The surface we are looking at belongs to macrophage migration inhibitory factor (MIF) from Limosilactobacillus. It takes in the protein's N-terminus, neighboring loops and its C-terminal stretch, mixing hydrophobic patches with charged side chains and exposed backbone. A 66-residue minibinder covers it, mainly with its second and third helices.

Here is the target: MPFIMSRVNIKISKNKELMLKKRLGLAIANVPGKSEKVLMVGFQDNYPLYLRGNGNEPLAYIEVSIFGTESHTGYEGLNTDITKAFYDILGIQPDHLYIKYDDISSWGVQGEYIDRRDYL

And here is the starting binder: MPKNLNERQVIRRMKRLVKRAETADAAERRELLAQFREVLRQANLSPKELERVFDAYIDQLFADPT

This is the structural model for those sequences.
Amino acid sequence: MPFIMSRVNIKISKNKELMLKKRLGLAIANVPGKSEKVLMVGFQDNYPLYLRGNGNEPLAYIEVSIFGTESHTGYEGLNTDITKAFYDILGIQPDHLYIKYDDISSWGVQGEYIDRRDYL
Amino acid sequence: MPKNLNERQVIRRMKRLVKRAETADAAERRELLAQFREVLRQANLSPKELERVFDAYIDQLFADPT
């Protein structure tokens, strides 16, 4: 189960937010066993960000949390697709974007608590 | 319990669990999770292969609540 949280220092219109949501749903399918059906996405716009001490250009910080993957298969494609989505829709340059990938060992979903260590 | 299941048998069992999950309520989903864990415990697979099976199928137990 994946969660993608995106923070940007510019305003996101509702239309562009929906376009990003769709592109992120397509992007997560690069990872085997993941799909939009179990994806949560969140957005924060107008979020103060500084890269190399500068906040005057469009910036993004994106956090990708994934429960149920440690092989990182498809992560290069996921990274490319996220980077391209933010460039295409918001004009955020690839060198103005950071993406963090967290491997999550435990997850609460539909009222169930799941720890990978109980299964593996 | 002995590790009796080969990869083909594991995949077949996982596909059956996923099929049942399509219409599962909360109580049945809890049972499916218990059976999922038991299939992995009985699998004659390497640790790396077990991780790949878990990663391939765990989401599908939750992937279409109607």

The binder's helix 2 lies along target E112, I114 and Y119, while helix 3 runs from target L120 and R116, past the loop around T69, to M1 and K34. Each trial makes substitutions in the best design so far. Nothing is measured in a lab: the structures are predicted, and each effect is judged from the computed interface.

## Trial 1: P47→R

We begin in helix 3, where binder P47 has no consistent contact with the target. With P47→R, predicted binding is stronger, and we keep the substitution. The arginine only grazes target L120, so contacts hardly explain the gain.

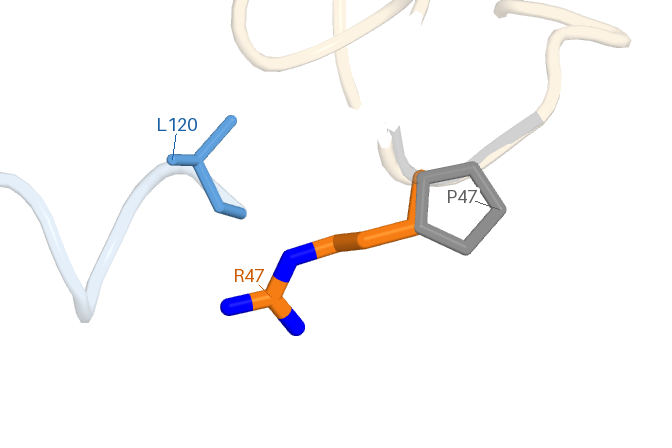
P47→R beside target L120, with the old side chain in gray, the new one in orange and the target in blue. These views use one predicted model apiece and draw its polar contacts as dashes; only those that persist from model to model count as bonds in the text.

## Trial 2: L33→E

Binder L33, in helix 2, rests against target E112 and I114. When we try L33→E, the modelled interface deteriorates sharply, and the binder can no longer be placed reliably. A carboxylate probably suits neither neighbor, being repelled by the glutamate and shielded from water by the isoleucine.

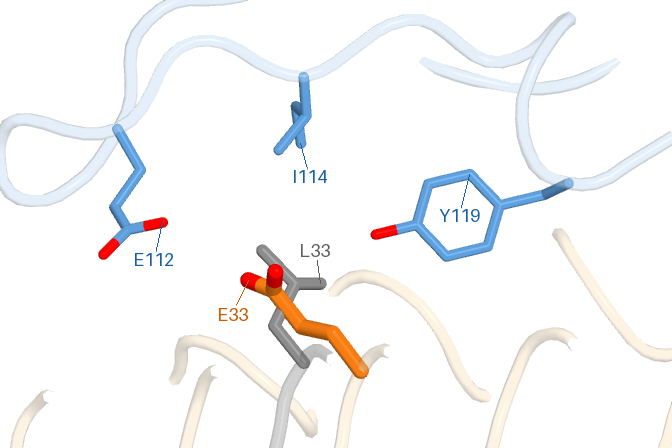
L33→E with target E112, I114 and Y119.

## Trial 3: F62→N/A63→D

At the end of helix 3, binder F62 lies on target V109, Q110, E112 and I114, with a backbone hydrogen bond to Q110. Binder A63, in the following loop, touches target K37. The calculation strongly disfavors F62→N/A63→D and finds no dependable bound arrangement. Losing the ring's broad nonpolar surface is a plausible cause, though the aspartate may contribute.

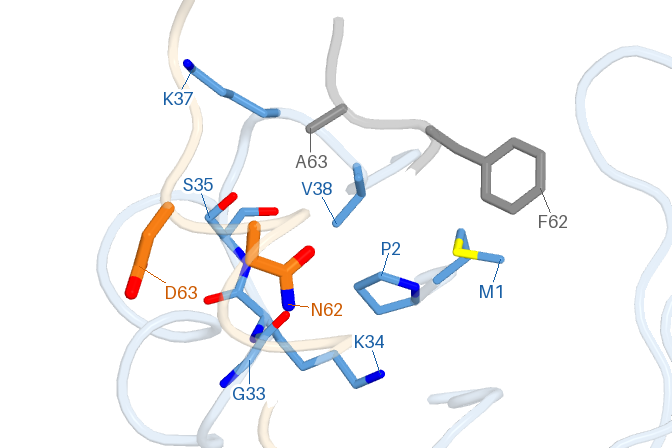
F62→N/A63→D laid onto the earlier design's pose, near target M1, K34, K37 and V38.

## Trial 4: R37→Q/D55→P

In helix 2, binder R37 contacts target D118 and Y119, hydrogen bonding to the D118 backbone. In helix 3, binder D55 sits against target G68 and T69, hydrogen bonds to the backbone of T69 and E70, and forms a salt bridge with R116. After R37→Q/D55→P, predicted binding is far weaker, and the binder's position becomes uncertain. Proline removes the carboxylate and may distort the helix, but we cannot separate its effect from the glutamine's.

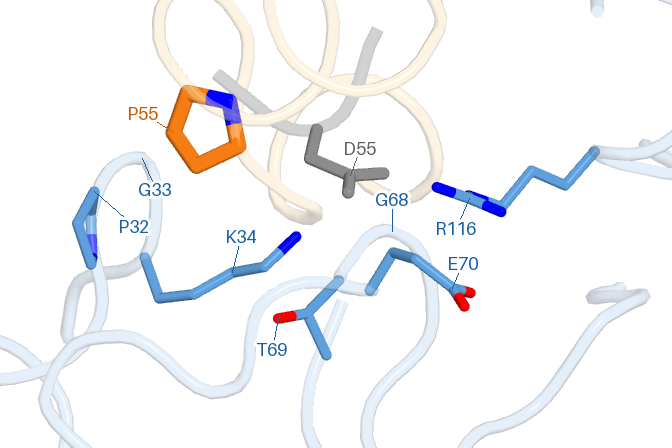
D55→P superimposed on the earlier design's pose, with target G68, T69, E70 and R116.

## Trial 5: F36→I/F62→Q

Now F36→I/F62→Q replaces two binder rings: F36, which meets target Y119 from helix 2, and F62, on the target patch from V109 to I114. The pair is expected to reduce affinity greatly. The isoleucine still touches Y119. The glutamine contacts target M1, V38, V109 and Q110 but misses E112 and I114, and binder A63 leaves target K37. Again, a polar amide may be a poor substitute at 62, although the isoleucine could share the blame.

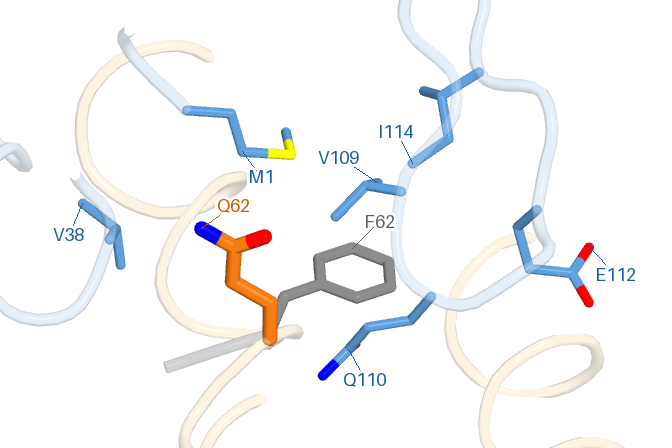
F62→Q among target M1, V38, V109, Q110, E112 and I114.

## Trial 6: M1→V/A56→L

The binder's own M1 sits in a loop without lasting target contact, and its A56, in helix 3, just brushes target G33. With M1→V/A56→L the modelled interface improves, so both carry forward. The leucine settles against target P32, while the valine finds no steady partner. That suggests a gain from hydrophobic packing, though neither substitution is tested alone.

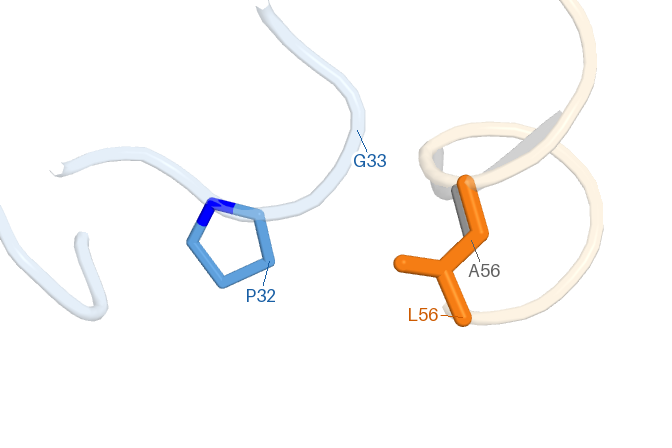
A56→L next to target P32 and G33.

## Trial 7: D55→N/I58→R

Binder D55 holds the target's T69 loop and R116, while I58, a turn along helix 3, only skims target K34, F67 and I114. D55→N/I58→R is heavily disfavored by the calculation. The asparagine hydrogen bonds to the backbone of target G68, and the arginine to that of F67. Binder F54 gains target L120, and binder E51 stops packing against target R116. The likely trouble is charge: the salt bridge from position 55 is gone, and the arginine sits near the target's positive K34.

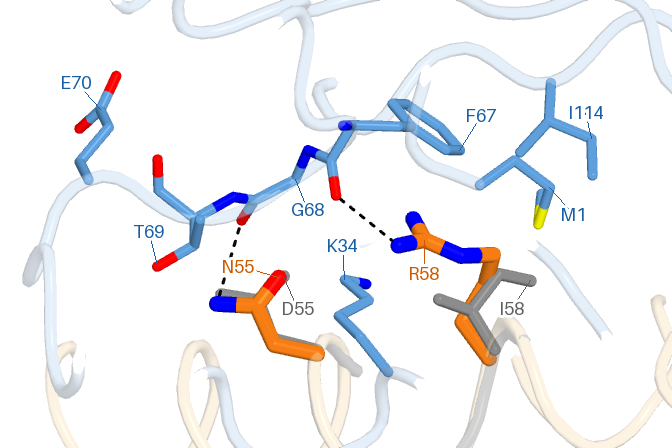
D55→N/I58→R with target K34, F67, G68 and T69.

## Trial 8: R52→K

Binder R52, also in helix 3, has no regular partner on the target. R52→K leaves predicted binding essentially unchanged, and we stay with arginine. The lysine keeps the charge and is equally unengaged, which probably explains the indifference.

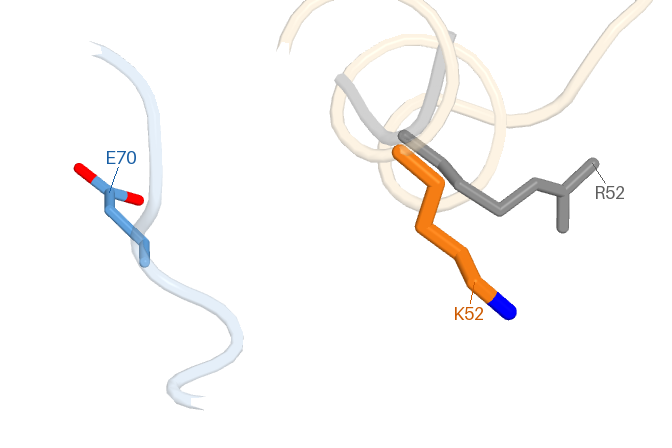
R52→K, shown with target E70.

## Trial 9: L40→W/D55→V

Binder L40 leans on target Y119 from helix 2, and binder D55 links the target's T69 loop with R116. Under L40→W/D55→V, the modelled interface deteriorates badly. The tryptophan adds a hydrogen bond to the Y119 backbone and binder I58 reaches target I114, while binder E51 loses its packing on R116. The valine still touches target G68 and T69, but without aspartate's hydrogen bond or salt bridge. Filling that space is probably not enough, although tryptophan's bulk may also cost something.

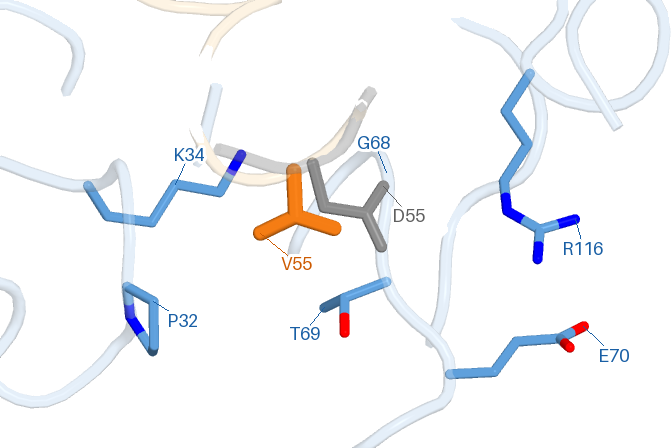
D55→V with target G68, T69, E70 and R116.

## Trial 10: F36→M/E51→A

Binder F36 contacts target Y119. Binder E51, in helix 3, lies against target R116 and L120 and forms a salt bridge with R116. F36→M/E51→A is expected to enhance affinity, and both join the best design so far.

The methionine keeps Y119, and the alanine keeps L120. Nearby, binder L50 now meets L120, and binder R47 forms a salt bridge with target E70, despite approaching the like-charged R116. Perhaps trimming the glutamate lets this end of the helix settle differently, though the flexible methionine may help too.

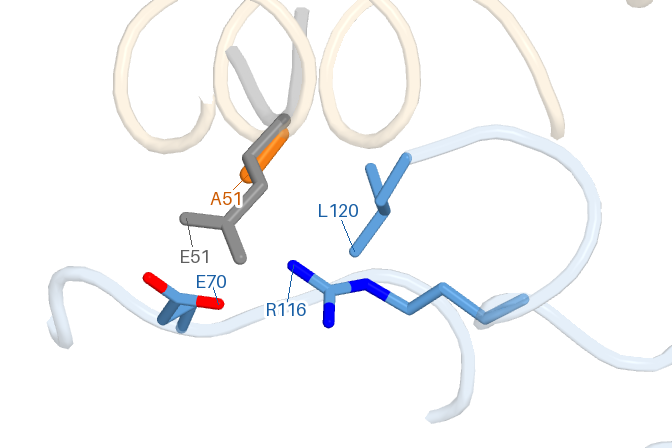
E51→A near target E70, R116 and L120.

## Trial 11: M36→R/L56→F

Next, M36→R/L56→F changes the binder residues resting on target Y119 and P32, respectively. Predicted binding is much weaker, with no trustworthy placement from which to read contacts. One possibility is that a charge fits poorly at 36, where nonpolar side chains have been covering the tyrosine.

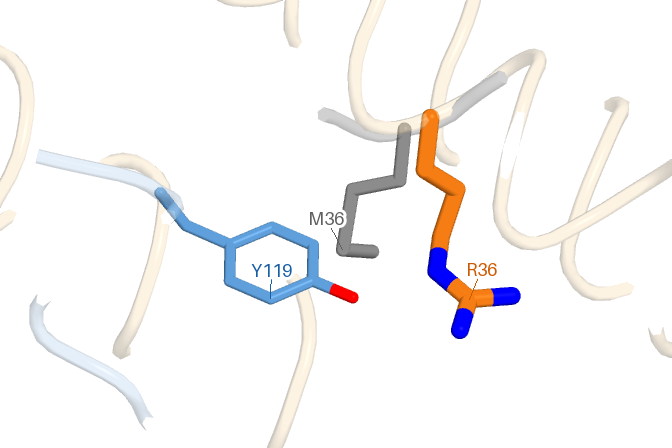
M36→R overlaid on the earlier design's pose, beside target Y119.

## Trial 12: L33→V/R47→L

Binder L33 touches target E112 and I114, and binder R47 pairs with target E70 while lying against L120. The calculation strongly disfavors L33→V/R47→L. The valine shifts to target Y119, and the leucine has no stable contact. Binder I58 gains target F67, but binder R29, M36 and L50 lose target Q110, Y119 and L120, respectively. Removing the arginine's salt bridge may unsettle both helices, possibly together with the shortening at 33.

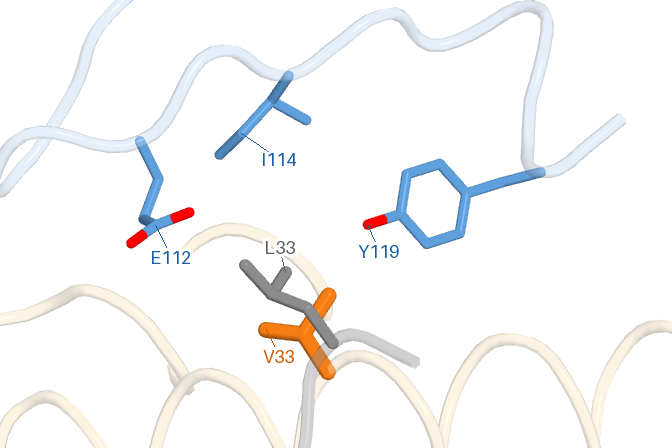
L33→V with target E112, I114 and Y119.

## Trial 13: F54→W/A63→L

In helix 3, binder F54 nestles among target F67, R116 and Y119, while binder A63 touches target K37. F54→W/A63→L enlarges both, and the modelled interface deteriorates. Both keep their partners, the tryptophan adds target G68, and binder P65 reaches target Q110. However, binder L33, L40 and L50 come away from target E112, Y119 and L120, respectively. The extra bulk may be propping the surfaces apart.

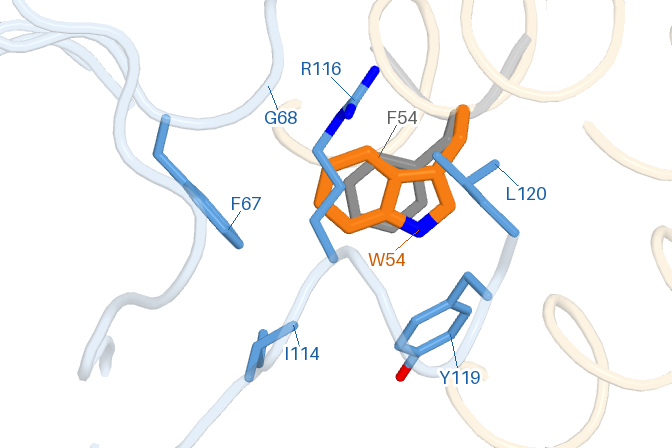
F54→W among target F67, G68, R116 and Y119.

## Trial 14: D59→Q

Binder D59, in helix 3, contacts target M1, K34 and V38, with a hydrogen bond to the M1 backbone and a salt bridge to K34. D59→Q is expected to reduce affinity. Glutamine keeps the same neighbors but loses both polar interactions, and a new salt bridge from binder D64 to target K37 apparently cannot compensate. Because this substitution stands alone, it points fairly directly to the carboxylate.

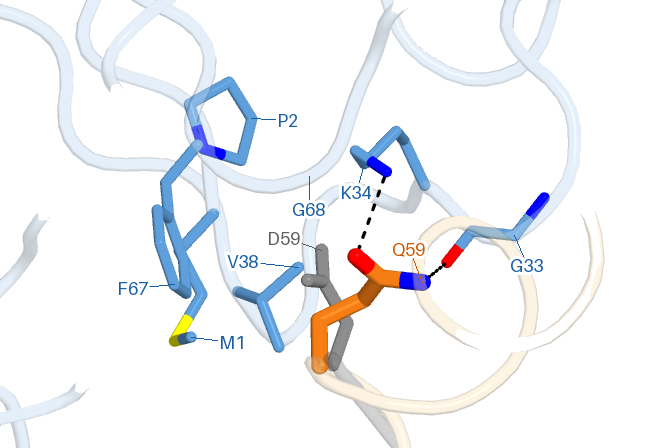
D59→Q facing target M1, K34 and V38.

## Trial 15: F54→L/L56→F

F54→L/L56→F takes the binder's ring away from target F67, R116 and Y119, and puts one where leucine meets target P32. Predicted binding stays about level, so neither is kept. The new leucine trades F67 for target L120, and the phenylalanine covers target P32 and G33. Binder D64 pairs with target K37, while binder L50 loses L120 and binder D55 loses its hydrogen bond to target T69. Gains and losses may cancel. Since phenylalanine seems tolerable at 56, M36→R becomes the likelier culprit in trial 11.

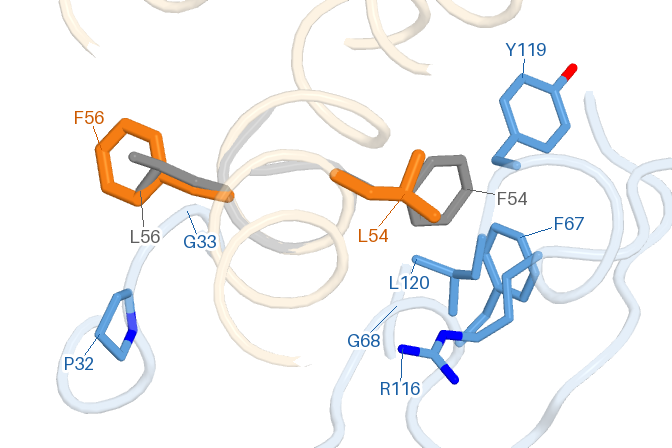
F54→L/L56→F with target P32, G33, F67, R116, Y119 and L120.

## Trial 16: L33→V/L56→I

L33→V/L56→I places beta-branched side chains where binder L33 meets target E112 and I114, and binder L56 meets target P32. The calculation shows no real preference, and the leucines stay. The valine only grazes target I114 and Y119, the isoleucine skims target P32 and G33, and binder D64 again pairs with target K37. Valine can apparently be accommodated at 33, so suspicion in trial 12 falls on R47→L or on that combination.

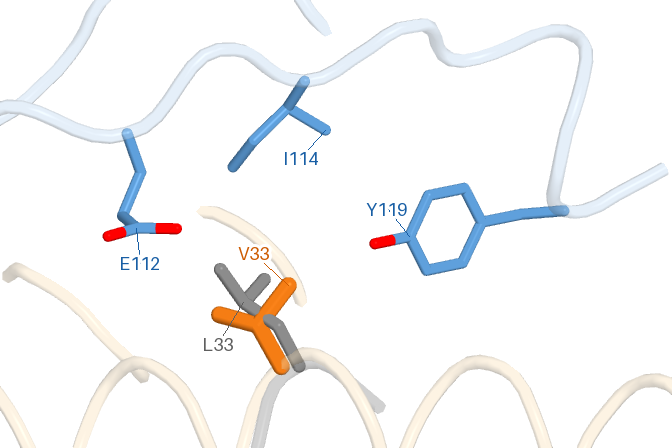
L33→V alongside target E112, I114 and Y119.

## What this target wants

The best design overall comes from trial 10 and carries M1→V/F36→M/P47→R/E51→A/A56→L. Its interface is modelled with confidence, and its predicted binding is far stronger than at the start.

Here is its sequence: VPKNLNERQVIRRMKRLVKRAETADAAERRELLAQMREVLRQANLSRKELARVFDLYIDQLFADPT

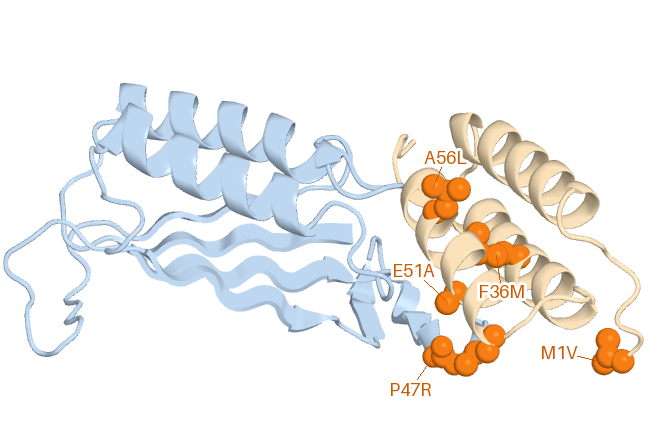
The whole final complex, with the target in pale blue, the binder in pale orange and side chains that differ from the start as orange spheres.

The predictions favor two aspartates on binder helix 3: D55 for target R116 and the T69 loop, and D59 for target K34 and M1. Each combines a salt bridge with hydrogen bonding to the target's backbone. The evidence is cleanest at 59, since 55 never changes alone.

Around them, the favored binder has an aromatic F62 over target V109 and I114, and a sizeable hydrophobic residue at 56 against target P32. A small residue at 51 accompanies an arginine at 47 that reaches target E70. At binder position 54, phenylalanine or perhaps leucine fits against target R116 and Y119. Helix 2 supplies nonpolar side chains at 33, 36 and 40 for target I114 and Y119.

The predictions argue against glutamate at binder position 33 and against neutralizing either aspartate. From paired substitutions, they also caution against polar amides at 62, arginine at 36 or 58, leucine at 47, and tryptophan at 40 or 54. On this surface, they favor adding hydrophobic contact while both aspartates stay engaged.